User: A tryptophan on a helix marks the site in question on the target, the septum formation protein Maf from Mucorales.

The target's sequence is MPLELPVWRALANKTVVLASASPRRREILQAMGLQDFKVVPTLEPDENNPAAYDTKAAYVSDTAWMKAKEVWDRCQSDASLPKADVVIGADTVVVFNDTVLEKPKDAAHAVTMLRQLSGHTHTALTGVHILAQDIHYQFVTTTKVTFATLTEDDIQECAYGIQGPAALFVSNIEGDYWNVVGLPQHPLYKQLVELVKEKQWS

The starting nanobody is EVQLVESGGGLVQAGGSLGLSCSASGLIRRQNIMGWYRQAPGKQREFVARINPLGYTKYADTVKGRFTISRDNAKNTVYLQMNSLKPEDTAVYYCSSDSGLPDDYWGQGTLVTVSS

Modelled complex:
């Protein structure tokens, strides 16, 4: 697909690195129009503790920063990795009743989580950090997601075949849909436009 | 260039309190992460606390609940309020900023001595 927006043209000759192994984040970034970027996953275990933070936004923002910074530092010092002009790091959490929900460990755990969320609204928060030479942008995006009341059959089928939000059972979304998938497109686009302007890249 | 200047260090008795400040000058951009590190004699420099421009904070386990980091973006100043001080908190305290990526900027440090 040809690059049509000025921001993608300006970034096409730069080394942009996504500090995430998430296939969904890769797909979202590609769909936005940035086709030629590198993926460098983090090496450090994610042992960041939500209890160390006053808010879930602080937790997700700092986790995203730790990922971006680790990858940035490695790309600057390790000749086997791309020499990054831009690193994008992200982290997403799901919050229900003021509690961060973990990824399901198995089908039984997924069933329990779906029973909790059935007929209720939960929140997806994504922290994003964009690092470039002498530049650091950051934001947190929040989206509310409401499940319809699920039958027991719906819950069992979702638990065995699908992890994460089941799109057929979401009755309402308030906020950025792409945030729920893993990377908020509009806020990221705005920050990349600002980056290109600040760097005077064309 | 960015200059970071710490102040507020000194001698304090165990159980006491002390407030540190760090003034930043030069080409400071509003989206920097700023923080505090410390180095006791004969030990490696260790993380104490950090704060981002939106006010989100992180603390080392050894100081959480006793120390509070804050910032005043209008004054380009970061603060560290240290309560319930212990002799183990004795160290030179350094202010840091990531405004100079890839390398962080550092202050000269301010000595805190906690006597028993």
């Amino acid at each position: 697909m040809p690059l049509e927006l000025p921001v993608w043209r300006a970034l096409a000759n730069k080394t942009v690195v996504l500090a995430s192994a998430s296939p969904r984040r890769r797909e979202i970034l590609q769909a936005m129009g940035l086709q030629d970027f590198k993926v460098v996953p983090t090496l450090e275990p994610d042992e960041n503790n939500p209890a160390a933070y006053d808010t879930k936004a602080a937790y997700v923002s700092d986790t995203a920063w730790m990922k971006a910074k680790e990858v940035w530092d490695r790309c600057q010092s390790d000749a086997s990795l791309p020499k990054a002009d831009v690193v994008i790091g992200a982290d997403t959490v799901v919050v229900f009743n003021d509690t961060v929900l973990e990824k399901p460990k198995d089908a039984a755990h997924a069933v329990t989580m779906l029973r909790q969320l059935s007929g209720h609204t939960h929140t997806a928060l994504t922290g994003v950090h964009i690092l470039a030479q002498d530049i650091h942008y950051q934001f947190v995006t929040t989206t509310k997601v409401t499940f319809a009341t699920l039958t027991e059959d719906d819950i069992q089928e979702c638990a065995y075949g699908i992890q994460g939000p089941a799109a057929l059972f979401v009755s309402n979304i308030e906020g950025d849909y792409w945030n729920v998938v893993g990377l908020p497109q509009h806020p990221l686009y705005k920050q990349l436009v600002e980056l290109v302007k600040e760097k005077q890249w064309s | 260039e960015v200059q970071l200047v710490e102040s507020g260090g000194g001698l304090v008795q165990a159980g006491g309190s002390l407030g540190l400040s760090c003034s930043a000058s030069g080409l400071i951009r509003r989206q920097n992460i700023m923080g505090w590190y410390r180095q006791a004699p004969g030990k490696q420099r260790e993380f104490v606390a950090r704060i981002n421009p939106l006010g989100y904070t992180k603390y080392a386990d050894t100081v959480k609940g006793r120390f509070t980091i804050s910032r005043d973006n209008a004054k380009n100043t970061v603060y560290l309020q240290m309560n319930s001080l212990k002799p183990e908190d004795t160290a030179v305290y350094y202010c840091s900023s990531d405004s100079g990526l890839p390398d962080d900027y550092w202050g000269q440090g301010t000595l805190v001595t906690v006597s028993s």

How should I read the comparisons?

Advisor: Structures and outcomes alike are computed, and none of these binders has been made or assayed. Each design is compared with the template, the best so far. Numbering runs sequentially along each chain, without an antibody scheme.

User: What does Y56H+K58G+P102T do?

Advisor: The starting nanobody has no reliable placement, so its old residues in CDR2 and CDR3 have no assignable partners. The design is predicted to destabilize the complex and also lacks a dependable pose, leaving the cause unknown.

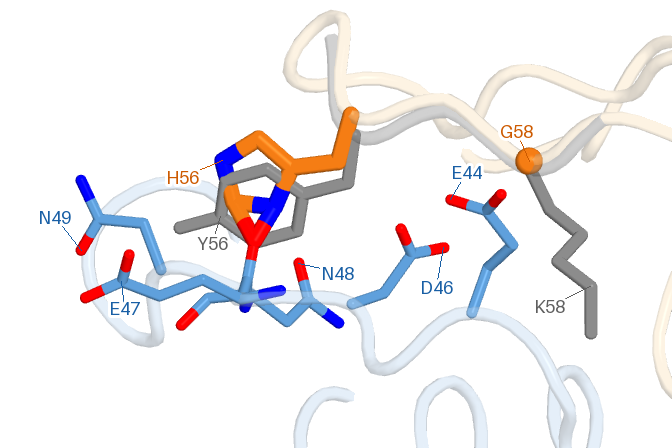
Y56H+K58G, with the old binder overlaid on the new pose, shows old side chains in gray, new in orange, and target Glu44, Asp46 and Glu47 in blue. In every panel, a dashed line is a polar contact in that particular model; only those that persist from model to model count as bonds in the text.

User: And K58I+L101N?

Advisor: These replacements, again at CDR2 and CDR3 positions with unknown contacts, are predicted to destabilize the complex. No trustworthy pose shows why.

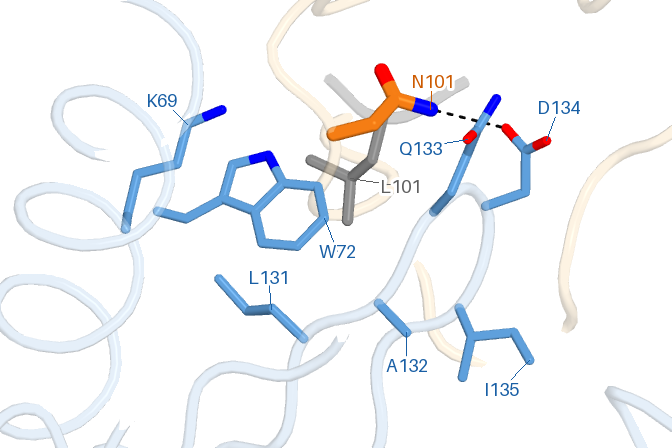
L101N is shown with target Lys69, Trp72 and Leu131.

User: What about R50D+P102L?

Advisor: Reversing a CDR2 charge while removing the CDR3 proline is expected to destabilize the complex. Placement stays uncertain, and neither replacement can be blamed alone.

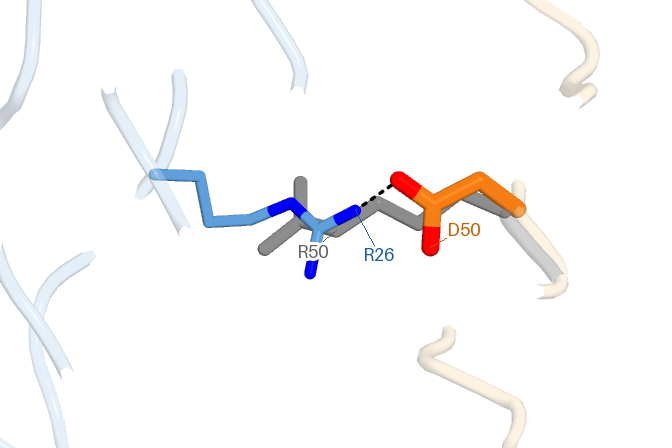
R50D appears with target Arg26, the old binder overlaid on the new pose.

User: How does R29K+R50N+K58Y fare?

Advisor: It keeps a positive charge in CDR1 and removes two from CDR2. The prediction is a destabilized complex, with no credible contacts to explain it.

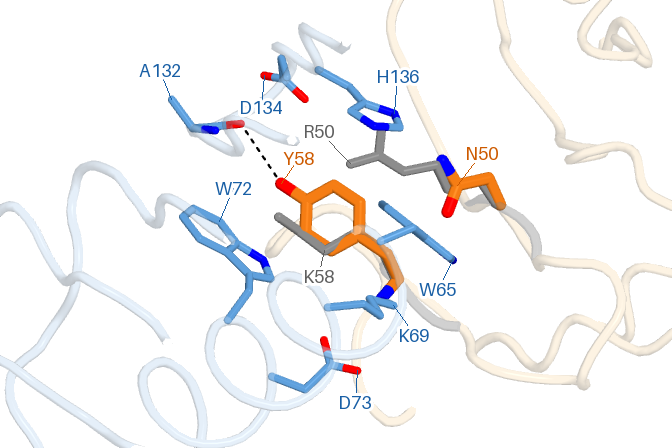
R50N+K58Y appears with target Trp65, Trp72 and His136, the old binder overlaid on the new pose.

User: What about P102D alone?

Advisor: Trading the rigid CDR3 proline for aspartate is predicted to destabilize the complex. Neither residue can be placed with confidence.

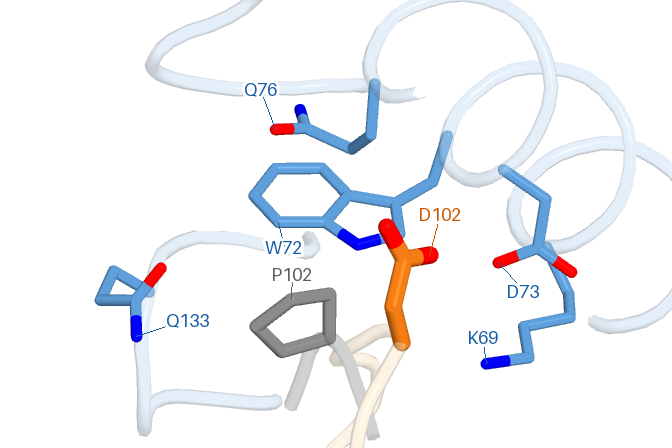
P102D is drawn with target Lys69, Trp72 and Asp73.

User: And L101V?

Advisor: Shortening this hydrophobic CDR3 side chain leaves predicted stability about the same. The pose is still unresolved, and the starting nanobody remains the template.

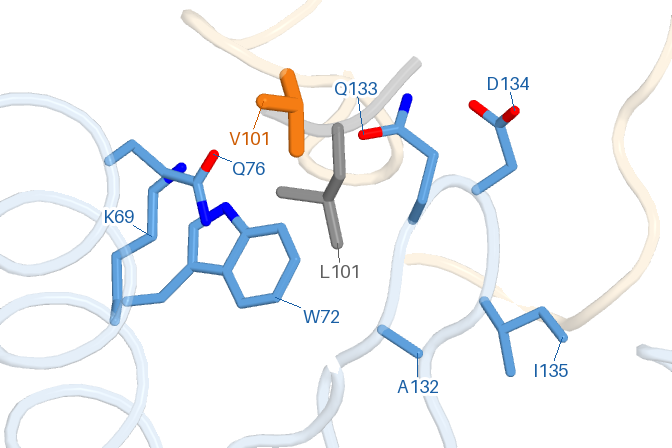
L101V is shown with target Trp72, Ala132 and Ile135.

User: What happens with N32V+P53D?

Advisor: Binder Asn32 in CDR1 and Pro53 in CDR2 have no known partners. Their replacement is predicted to stabilize the complex, and this design becomes the template. A credible pose emerges, with Val32 against target His136 and Gln138, and Asp53 hydrogen bonding to that glutamine. Both plausibly anchor the nanobody on this target strand, though their shares are unknown.

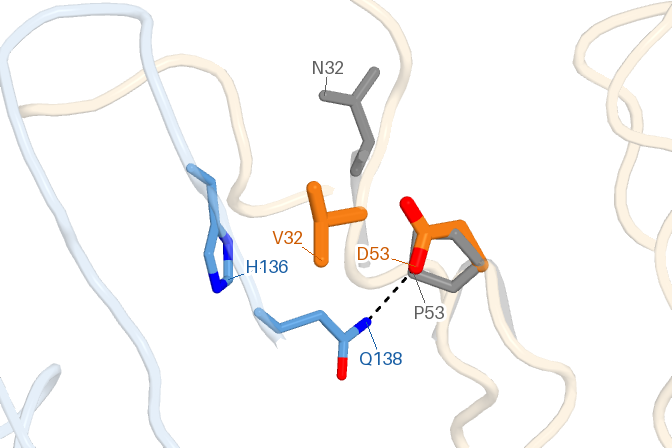
N32V+P53D is shown with target His136 and Gln138.

User: What does R50P do?

Advisor: Binder Arg50 forms a salt bridge with target Asp62 and rests against Trp65. Proline is predicted to destabilize the complex greatly, and the pose becomes unreliable. It cannot supply arginine's charge or reach, and may also distort the backbone.

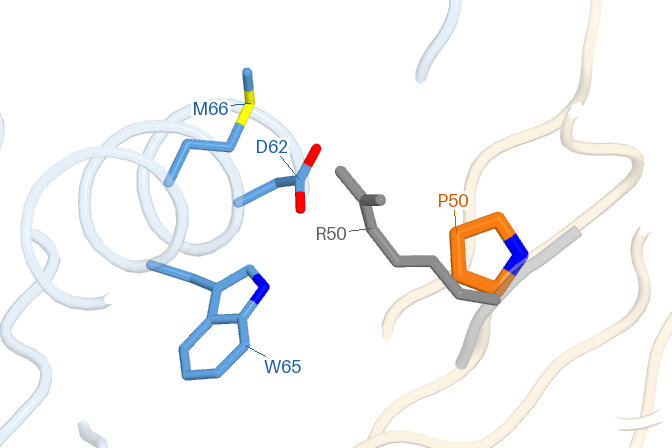
R50P appears with target Asp62, Trp65 and Met66.

User: And L101V+P102D?

Advisor: Binder Leu101 lies against target Trp72 and Leu131, with backbone hydrogen bonds to Gln133 and Asp134. Pro102 grazes target Lys69, Trp72, Asp73 and Gln133. A large destabilization is predicted, with no dependable pose. Valine may reach the hydrophobic patch poorly, but the aspartate could also be responsible.

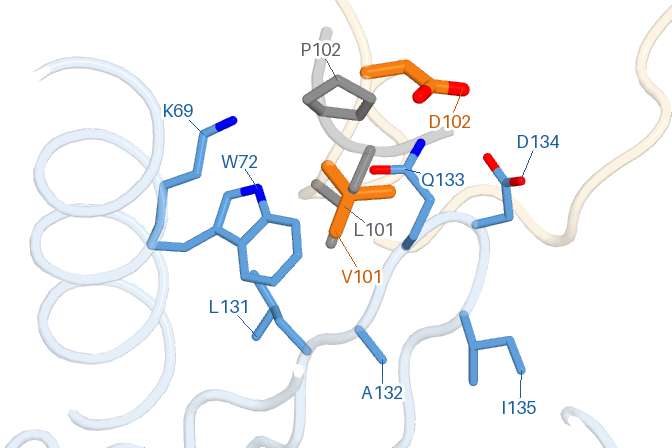
L101V+P102D is drawn with target Trp72, Leu131 and Asp134.

User: What about just P102D on this template?

Advisor: Although Pro102 makes only those light contacts, its replacement is predicted to destabilize the complex severely. The pose loses definition, so the valine is not needed for such a loss. Perhaps the loop needs proline's stiffness here, or target Asp73 repels the new charge.

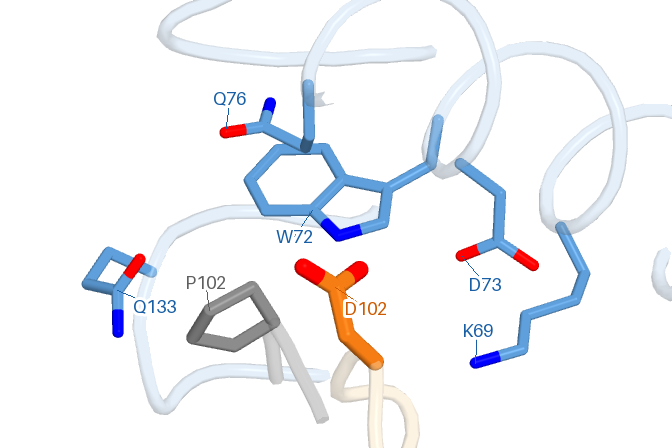
P102D appears with target Lys69, Asp73 and Gln133.

User: How about V32A?

Advisor: Binder Val32 sits against target His136 and Gln138. Alanine is predicted to destabilize the complex and leaves the placement uncertain. A lone methyl group is probably too small to cover that surface.

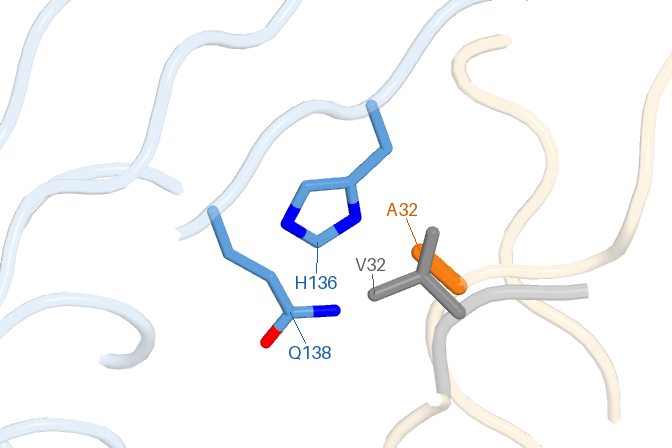
V32A is shown with target His136 and Gln138.

User: What does I33F+N52S+T57A do?

Advisor: In CDR1, Ile33 contacts target Trp65 and His136. In CDR2, Asn52 leans on and hydrogen bonds to target Gln138, while Thr57 brushes target Tyr53, Asp54 and Ala58. Together the replacements are predicted to stabilize the complex, and all enter the template.

Phe33 keeps the same partners, Ser52 keeps the hydrogen bond, and Ala57 stays peripheral. Binder Val32 loses its packing with target Gln138, and binder Asp104 its salt bridge with target Lys69. An aromatic ring may suit the target's tryptophan and histidine enough to compensate, but no design isolates that effect.

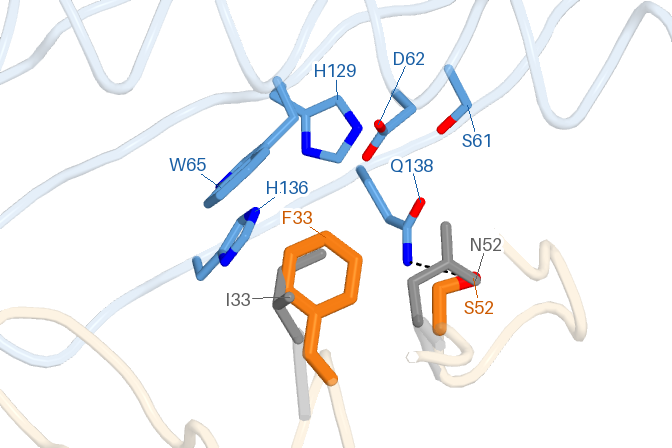
I33F+N52S is drawn with target Trp65, His136 and Gln138.

User: And D98Q?

Advisor: Asp98 in CDR3 only skims target His136. The complex is predicted to be stabilized, so glutamine is carried forward. Gln98 has no persistent target contact, but binder Leu101 gains packing against target Ala132. Removing the charge may let the loop settle differently.

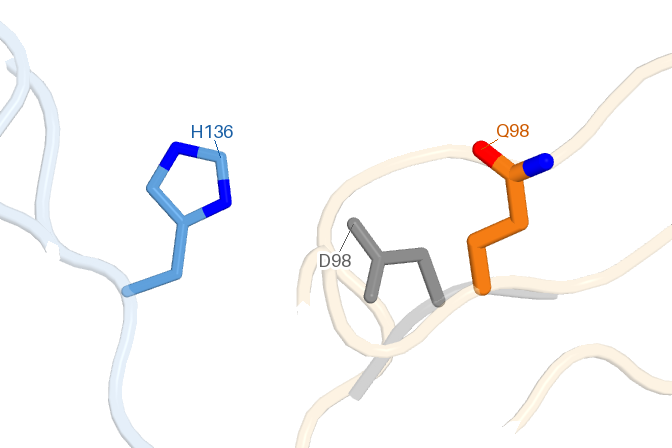
D98Q appears with target His136.

User: What about V32Q+S99G+L101Q?

Advisor: Binder Val32 rests on target His136, which Ser99 grazes, and Leu101 nestles against target Trp72, Leu131 and Ala132. This design is predicted to destabilize the complex strongly. Gln32 hardly reaches the histidine, Gly99 brushes target Trp65, and Gln101 retains only Trp72. Binder Ser52 also loses its bond to target Gln138. Polar amides are probably poor substitutes at these packing positions, and glycine may loosen CDR3.

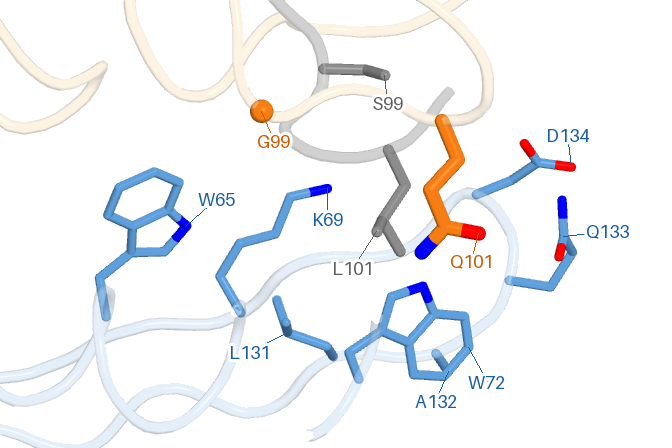
S99G+L101Q is shown with target Trp65, Trp72 and Leu131.

User: How does D53W+L54Q fare?

Advisor: Both CDR2 residues engage target Gln138, Asp53 by a hydrogen bond and Leu54 by packing. The prediction is a far less stable complex without a reliable pose. Tryptophan may crowd this spot while glutamine gives up leucine's nonpolar surface.

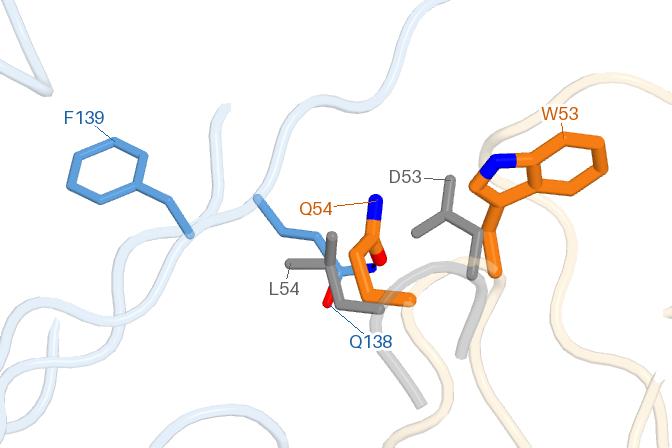
D53W+L54Q is drawn with target Gln138 and Phe139.

User: What does P102D do on the current template?

Advisor: Binder Pro102 now lightly touches target Gln133 and Asp134. Here aspartate is predicted to stabilize the complex, and it joins the template. Asp102 has no lasting target contact, but binder Gly100 and Leu101 gain backbone hydrogen bonds to target Trp65 and Lys69, respectively. Leu101 also trades packing on target Ala132 for Asp134.

The reversal suggests that context matters. Position 102 no longer borders target Asp73, and D98Q has removed a negative charge from the loop, so CDR3 may now accommodate aspartate and rearrange.

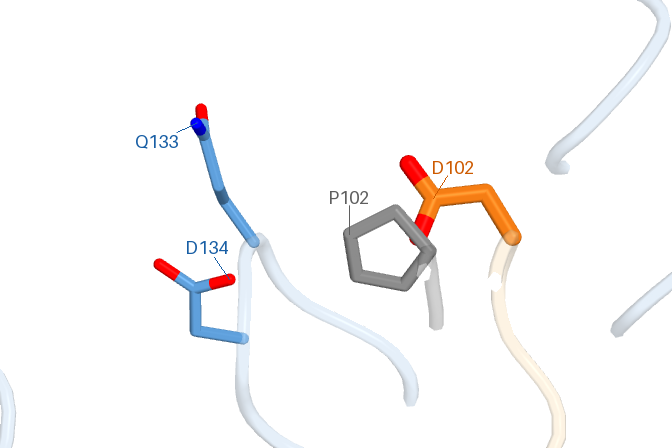
P102D is shown with target Gln133 and Asp134.

User: And G100S+L101Y?

Advisor: Binder Gly100 and Leu101 make those backbone bonds, and the leucine contacts target Leu131, Asp134 and Ile135. Replacing both is predicted to destabilize the complex greatly. Ser100 meets target His136, while Tyr101 lies on target Trp72 and hydrogen bonds to the backbone of Ala132, Asp134 and Ile135.

However, the bonds to target Trp65 and Lys69 vanish. Binder Phe33 loses its packing and Ser99 its backbone bond with target His136, and framework Lys64 loses its bond to target Ala51. The larger side chains probably shift the whole nanobody, costing more than the new bonds return.

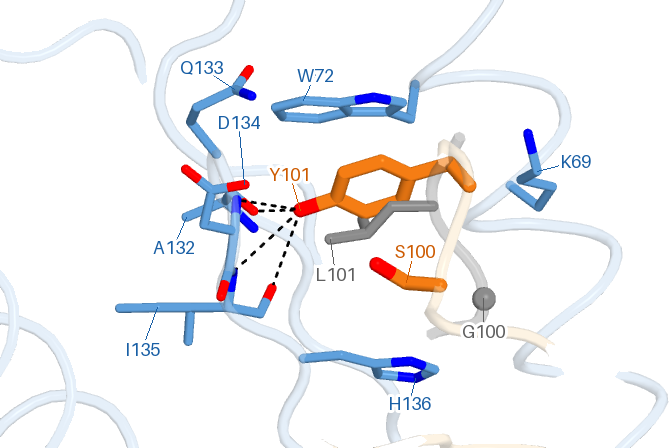
G100S+L101Y appears with target Trp72, Asp134 and His136.

User: Which design is best overall?

Advisor: It carries N32V+I33F+N52S+P53D+T57A+D98Q+P102D. It is predicted to stabilize the complex greatly relative to the start, with a confidently modelled interface.

Its sequence is EVQLVESGGGLVQAGGSLGLSCSASGLIRRQVFMGWYRQAPGKQREFVARISDLGYAKYADTVKGRFTISRDNAKNTVYLQMNSLKPEDTAVYYCSSQSGLDDDYWGQGTLVTVSS

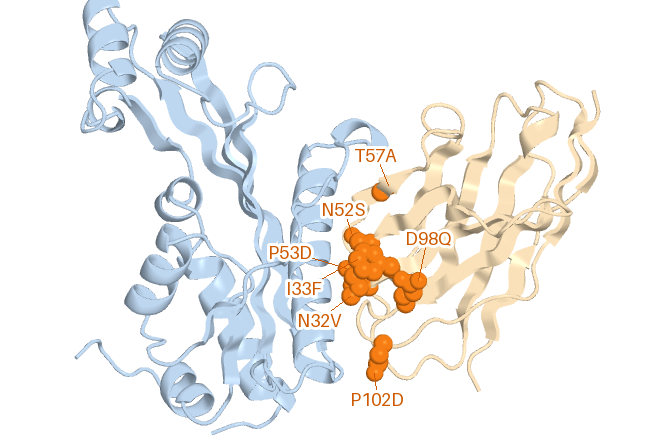
The whole final complex shows the target in pale blue and the binder in pale orange, with side chains that differ from the start as orange spheres.

User: What does this target want from a binder?

Advisor: The predictions favor nonpolar cover for target His136 and Trp65, supplied by binder Val32 and aromatic Phe33. Target Gln138 suits small hydrogen bonding residues at binder positions 52 and 53, with Leu54 alongside. Positive side chains meet the target's acids: binder Arg50 and Lys58 pair with Asp62, and binder Arg29 with Asp134. Binder Tyr56, Tyr59 and Lys64 extend the interface, though none is varied alone.

In CDR3, the predictions favor Ser99, Gly100 and Leu101, which provide backbone hydrogen bonds and set leucine against target Leu131 and Ile135. Neutral glutamine is preferred over aspartate at binder position 98, and aspartate at 102 is favored only with the other retained replacements present. The predictions argue against proline at binder position 50, alanine at 32, and combinations that bring polar or bulky side chains to 32, 54, 100 and 101 or a large ring to 53.